# Reading a nanobody interface on a cupin domain, one mutant at a time

The target is a cupin domain-containing protein from Oscillospiraceae, possibly one domain of a longer protein. Cupins are a large superfamily named for their barrel-like fold.

Target sequence: MTLMCIPVGGDIGVEIHPDTDQCIRVEAGRAIVRMGACKDKLEHCHQLAAGDTVFVPCGTWHNICNVGSSPLKLSSIYVPPHHPRGTIHRTKAEAERAEH

The binder is a nanobody, a single antibody domain that reaches its target mainly through three loops, CDR1 to CDR3. Residues are numbered sequentially along each chain, not by an antibody scheme.

Starting design: QVQLQESGGGLVQAGGSLRLSCAASGNIDNIIWTGWYRQAPGKERELVAGIISSGETTYADSVKGRFTISRDNAKNTVYLQMNSLKPEDTAVYYCAVLQFLRSRGLGSYFYWGQGTQVTVSS

Every structure and every verdict here is computed; nothing was measured in a laboratory.

In the starting model, CDR1 and CDR2 lie over target strands. Binder Trp33 packs on target Ile32, Gln47 and Val67, while binder Glu56 hydrogen-bonds with target Gln47 and binder Thr58 with target Arg30. CDR3 supplies Leu98 against target Ile32 and Cys65, Phe100 against Arg34, Arg102 in a salt bridge with Asp40, Leu106 over Lys39 and Asp40, and Phe110 against Gly9 and Val67. Framework residues Tyr37 and Arg45 add hydrogen bonds to target Val67 and Ser69.

Each mutant is built from the best design so far and replaces it only if it ranks higher.

## I51Y and F100Y

What happens when two binder residues, Ile51 in CDR2 and Phe100 in CDR3, both become tyrosine?

Prediction: the mutant ranks lower. Ile51 made only slight contact with target Gln47, and Tyr51 finds no steady partner. Tyr100 keeps the packing on target Arg34 and adds Val14. One inference is that the bulky ring at 51 costs more than it returns, though the pair is not separated here.

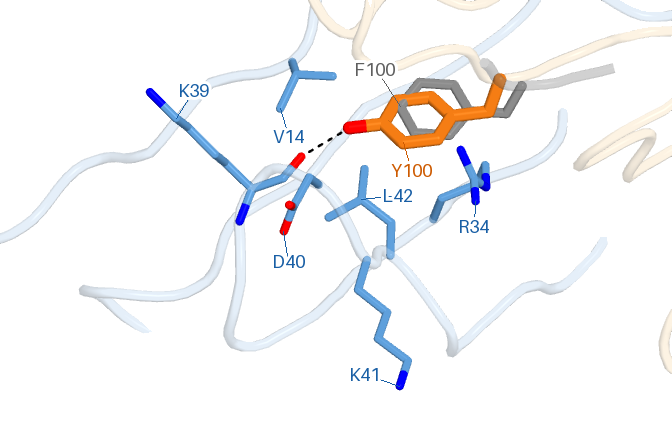
Close-up of F100Y, old side chain gray and new one orange, with target residues Val14, Arg34, Lys39, Asp40, Lys41 and Leu42 in blue. These views use one predicted model apiece and draw its polar contacts as dashes; the discussion ignores those that don't recur across predictions.

## L106V and F110L

Can two greasy CDR3 side chains on the binder be made smaller?

Prediction: the pair is harmful, scoring below the best design so far. Val106 still packs on target Lys39 but trades Asp40 for Val14. Leu110 keeps target Gly9 and loses Val67. Binder Glu56 also loses its side-chain hydrogen bond to the Gln47 backbone. Smaller side chains probably fill this surface less well.

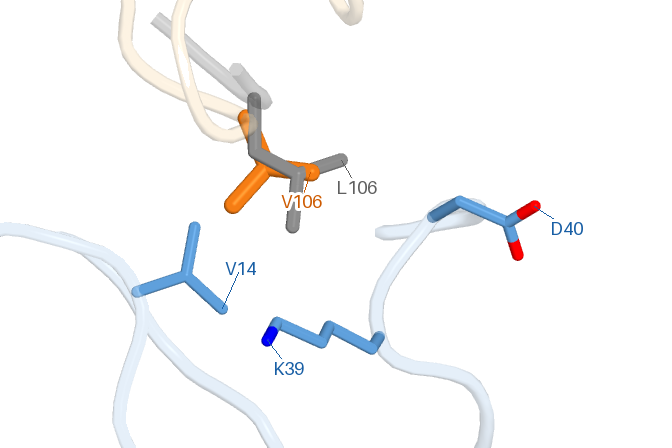
Close-up of L106V with target residues Val14, Lys39 and Asp40.

## W33M and F100Y

Could a flexible methionine stand in for CDR1 Trp33, with F100Y made alongside?

Prediction: this mutant is far inferior by the score. Its binding pose is too uncertain to read new contacts. What is at stake is Trp33's broad packing on target Ile32, Gln47 and Val67, which a narrower methionine may not replace. The share owed to F100Y is unknown.

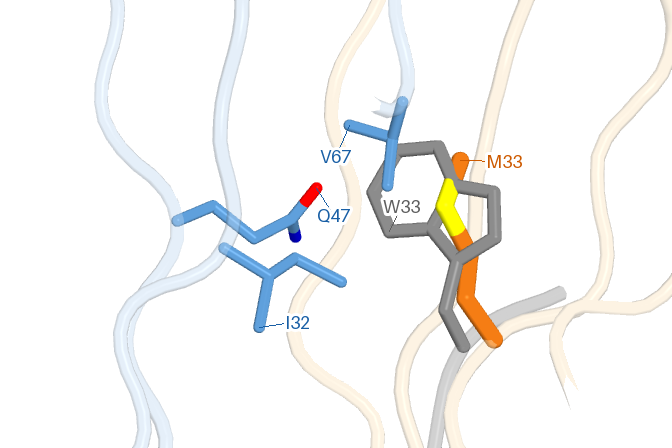
Close-up of W33M with target residues Ile32, Gln47 and Val67.

## R102I and F110L

What if CDR3 Arg102 loses its charge while Phe110 becomes leucine?

Prediction: strongly harmful. The model no longer settles on a dependable pose. Arg102 had formed a salt bridge with target Asp40, and isoleucine, being uncharged, cannot. That is a plausible reason, but F110L also changes the packing on target Gly9 and Val67, so the blame stays shared.

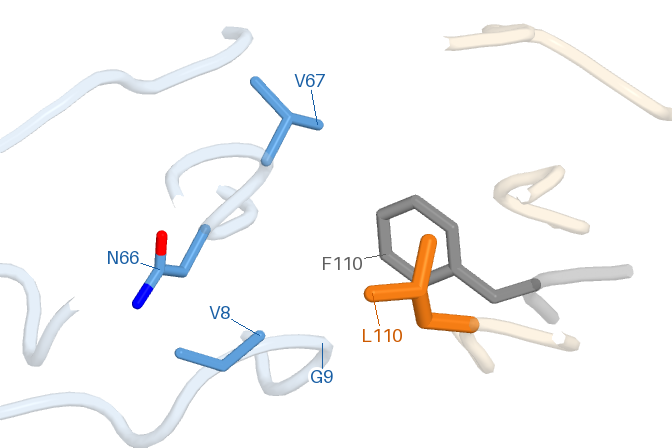
Close-up of F110L with target residues Val8, Gly9, Asn66 and Val67.

## F100L and R102Y

Does the tip of CDR3 tolerate leucine at 100 and tyrosine at 102?

Prediction: the mutant scores below the best design so far. Leu100 still packs on target Arg34, but Tyr102 only grazes Asp40, where Arg102 had a salt bridge. Binder Ile52 picks up packing on target Ile32. The lost charge pairing is the likelier cost, since position 100 keeps its partner.

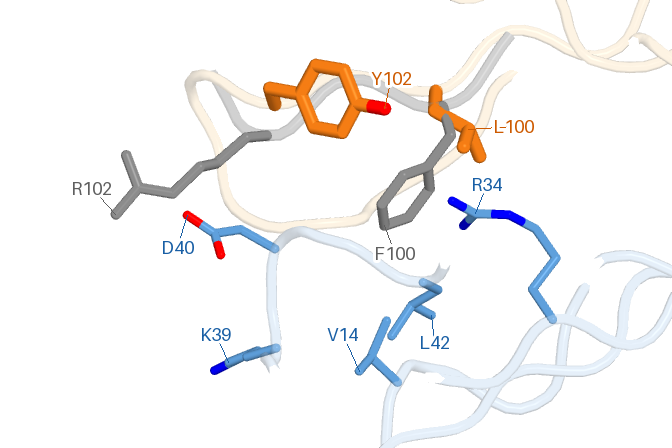
Close-up of F100L and R102Y with target residues Val14, Arg34, Lys39, Asp40 and Leu42.

## Y59D and F110I

What do an acid at CDR2 position 59 and a branched isoleucine at CDR3 position 110 do?

Prediction: together they are harmful. Asp59 keeps the backbone hydrogen bond to target Arg30, which does not depend on its side chain. Ile110 retains only a light touch on target Gly9 and loses Val67. Binder Thr58 switches its hydrogen bond from target Arg30 to Gln47, and Glu56 stops packing on Gln47. Losing the aromatic ring at 110 may matter most, but this pair cannot prove it.

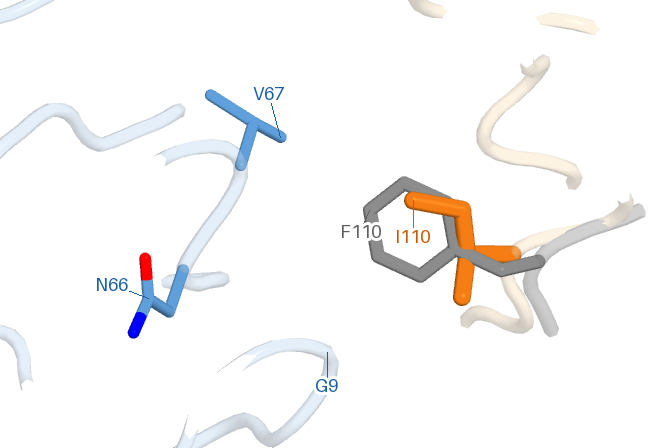
Close-up of F110I with target residues Gly9, Asn66 and Val67.

## L98G and R102K

Is a positive charge at 102 enough if it comes from lysine, while CDR3 Leu98 is cut back to glycine?

Prediction: the mutant ranks much lower, and its pose cannot be trusted. Lysine keeps the charge that faces target Asp40. Glycine, however, has no side chain to replace Leu98's packing on target Ile32 and Cys65. That loss is a reasonable suspect, although R102K is not cleared.

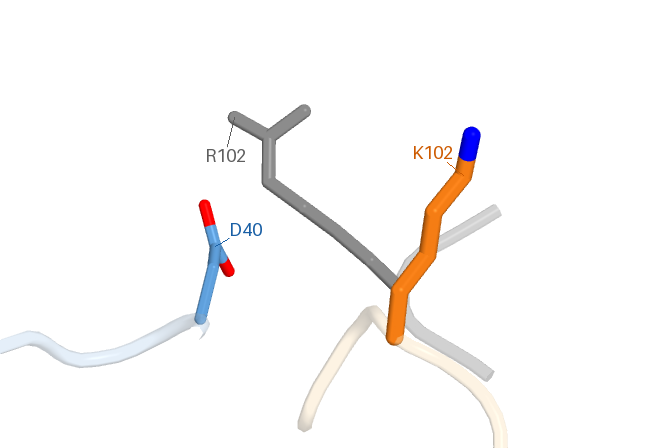
Close-up of R102K with target residue Asp40.

## W33R and F100Y

Could a long, charged arginine take the place of Trp33, again beside F100Y?

Prediction: far below the best design so far, again without a reliable pose. Trp33 sits against target Ile32 and Val67, both greasy, and a charged side chain is likely a poor match there. F100Y is present too, so the effect is not isolated.

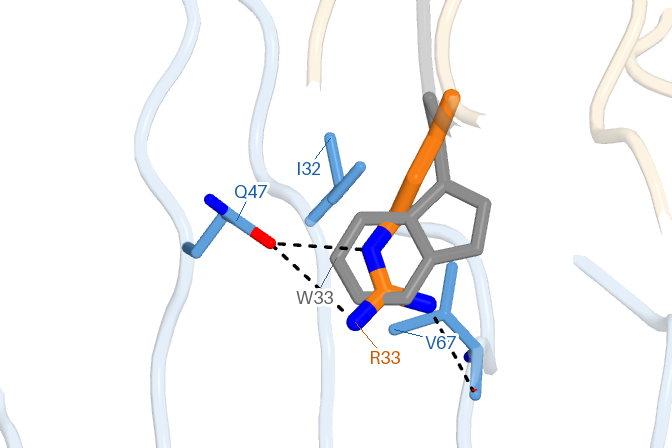
Close-up of W33R with target residues Ile32, Gln47 and Val67.

## G107R

Gly107 in CDR3 has no steady target contact. Does giving it a long, charged side chain help?

Prediction: harmless, with a score about level with the best design so far, which stays in place. Arg107 forms a salt bridge with target Asp11, and the backbone of binder Ser108 hydrogen-bonds with the same residue. Perhaps an exposed charge pair adds little once the cost of leaving water is paid.

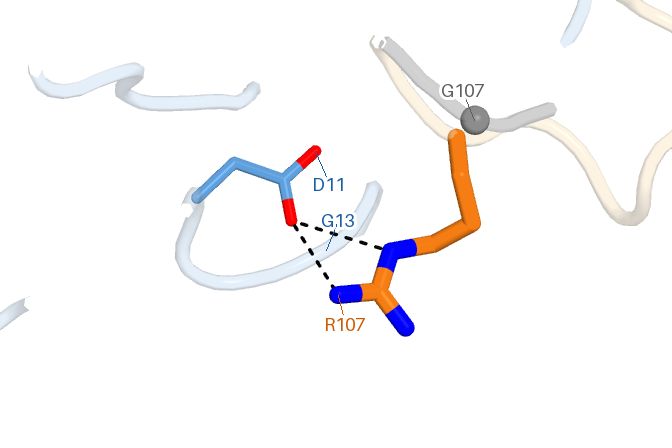
Close-up of G107R with target residues Asp11 and Gly13.

## G50Q and F110Y

What if CDR2 Gly50 gains a side chain and Phe110 gains a hydroxyl group?

Prediction: very harmful, with no pose firm enough to interpret. Gly50 had only brushed target Gln47, so a larger glutamine may crowd a tight spot. Tyr110 keeps the ring but puts a polar group near target Gly9 and Val67. The two effects cannot be told apart.

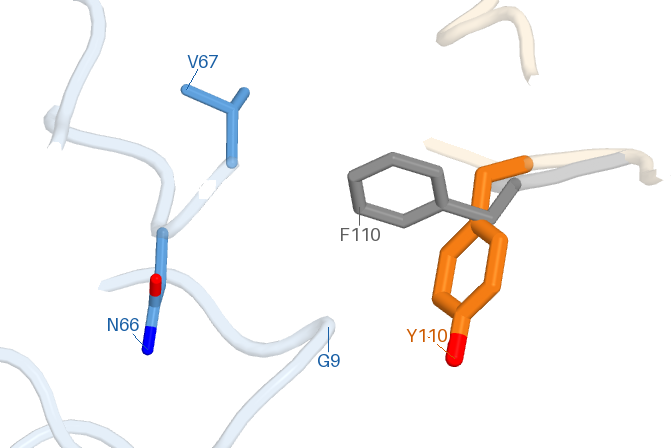
Close-up of F110Y, laid onto the earlier design's pose, with target residues Gly9, Asn66 and Val67.

## T58Y

Can a large aromatic ring replace small, polar Thr58 in CDR2?

Prediction: no real change, so the best design so far stands. Thr58 hydrogen-bonded to target Arg30 and packed on Gln47; Tyr58 packs on Arg30 instead. Hydrogen bonds from binder Glu56 to the Gln47 backbone and from the Tyr59 backbone to Arg30 disappear. The new ring packing may roughly offset those losses.

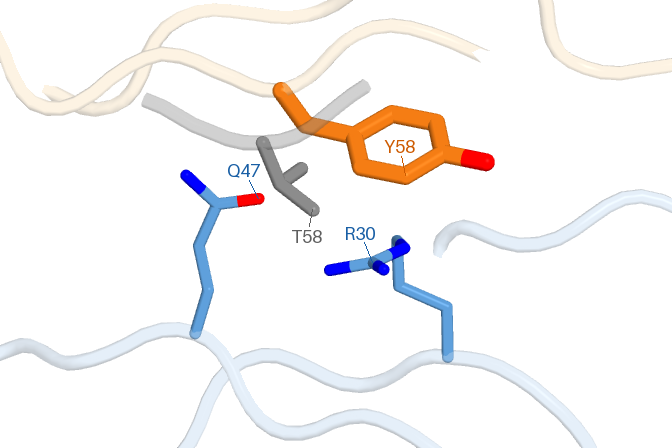
Close-up of T58Y with target residues Arg30 and Gln47.

## F100Y and L106E

What do a hydroxyl at 100 and an acid at 106 bring to CDR3?

Prediction: the mutant is inferior by the score, despite new polar contacts. Tyr100 still packs on target Arg34 and hydrogen-bonds to the Lys39 backbone. Glu106 forms a salt bridge with target Lys39 but loses the packing on Asp40. An acid so close to Asp40 may be repelled, which could offset the gain.

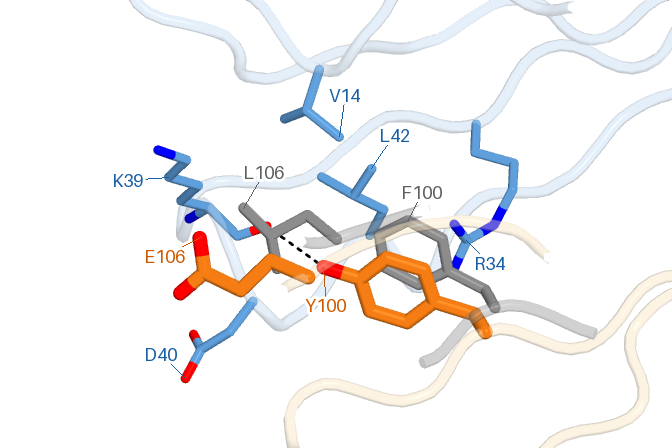
Close-up of F100Y and L106E with target residues Val14, Arg34, Lys39, Asp40 and Leu42.

## T58Y and F100E

T58Y returns, now with an acid at CDR3 position 100. What does the pair do?

Prediction: helpful. This mutant ranks higher and becomes the best design so far. Glu100 forms a salt bridge with target Arg34, where Phe100 had only packed, and Tyr58 packs on Arg30. Binder Ser108 gains hydrogen bonds to target Asp11, though Trp33 and Glu56 lose some contact with Gln47. Since T58Y alone was neutral, the gain points to F100E, or to the two together; opposite charges are the likely reason.

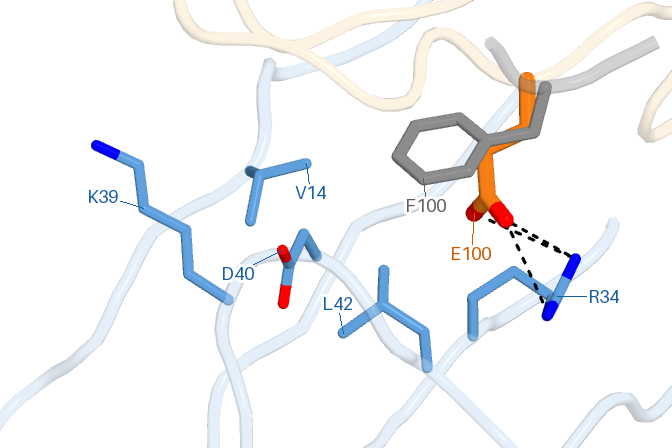
Close-up of F100E with target residues Val14, Arg34, Lys39, Asp40 and Leu42.

## G107R, in the new background

Does G107R behave differently now that Tyr58 and Glu100 are in place?

Prediction: it is helpful this time, and the mutant becomes the best design so far. The contacts don't explain why. Arg107 has no steady target partner, and binder Ser108 loses its hydrogen bonds to Asp11. Leu106 swaps target Lys39 for Leu42.

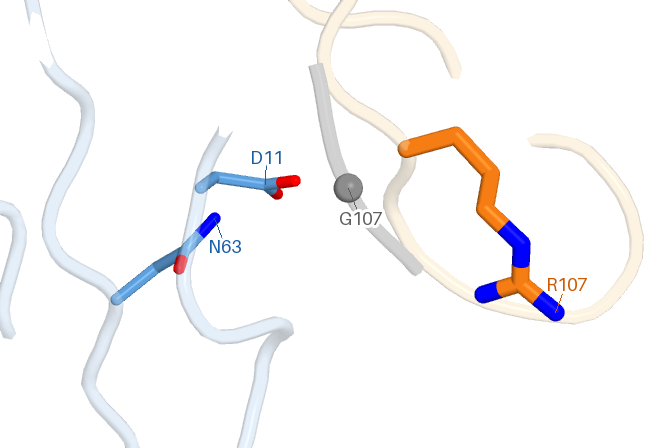
Close-up of G107R with target residues Asp11 and Asn63.

## W33R and Y58L

Does the improved design accept arginine at 33, together with leucine at 58?

Prediction: far worse, and the pose is lost to uncertainty. Trp33 had been packing on target Ile32 and Val67, and Tyr58 on Arg30. A charge against that greasy pair is again a likely problem, but Y58L removes an aromatic ring at the same time.

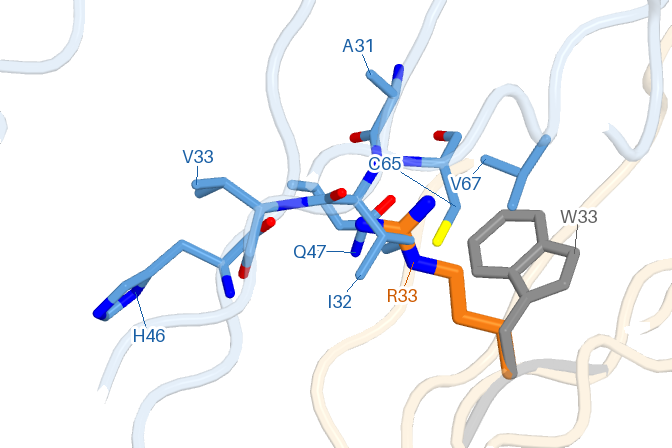
Close-up of W33R, laid onto the earlier design's pose, with target residues Ala31, Ile32, Val33, His46, Gln47, Cys65 and Val67.

## I32L and I52V

Can two conservative substitutions, one in CDR1 and one in CDR2, refine the fit?

Prediction: yes, the mutant scores above its parent and takes over as the best design so far. Leu32 keeps target Arg34 and adds Cys45. Val52 keeps Gln47 and exchanges Cys45 for Ile32. Elsewhere, binder Glu56 packs on Gln47, the Thr57 backbone hydrogen-bonds to it, and Leu98 reaches Val67. Subtle reshaping of greasy side chains may let the loops settle closer, with credit shared.

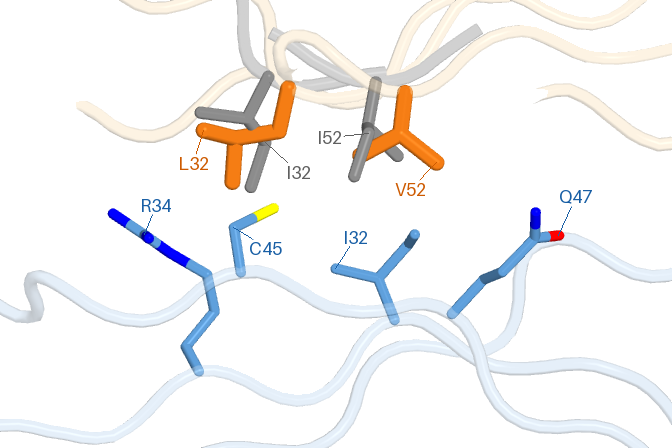
Close-up of I52V and I32L with target residues Ile32, Arg34, Cys45 and Gln47.

## The final design

This last mutant is the overall best, and is predicted to be far superior to the start. It carries I32L, I52V, T58Y, F100E and G107R.

Final design: QVQLQESGGGLVQAGGSLRLSCAASGNIDNILWTGWYRQAPGKERELVAGIVSSGETYYADSVKGRFTISRDNAKNTVYLQMNSLKPEDTAVYYCAVLQELRSRGLRSYFYWGQGTQVTVSS

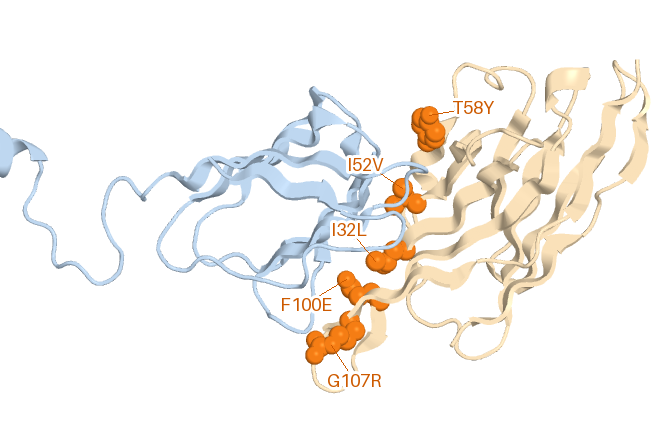
The whole final complex, target pale blue and binder pale orange, with side chains that differ from the start as orange spheres.

## What this target wants from a binder

The predictions favor a greasy core edged with well-placed charge. At 33, keep tryptophan against target Ile32 and Val67: methionine and arginine both came with large predicted losses, though always beside another substitution. Leu98 serves the same greasy patch, and its only replacement, glycine, was also tested in a pair.

At 110, keep phenylalanine against Gly9 and Val67. Leucine, isoleucine and tyrosine all appeared in lower-ranked mutants, never alone. Leucine at 106 looks preferable to valine or glutamate, with the same caution.

Charge should answer charge. An acid at 100 suits target Arg34, while arginine at 102 suits Asp40; isoleucine, tyrosine and lysine at 102 all sat in lower-ranked pairs. At 58, tyrosine is at least tolerated over Arg30. Arginine at 107 depends on background, neutral at first and helpful later, for reasons the contacts leave open.

In CDR2, small shape changes such as valine at 52 look safer than added bulk at 50 or 51. Above all, avoid trading broad packing for a single new polar contact: here, that exchange was rarely predicted to pay.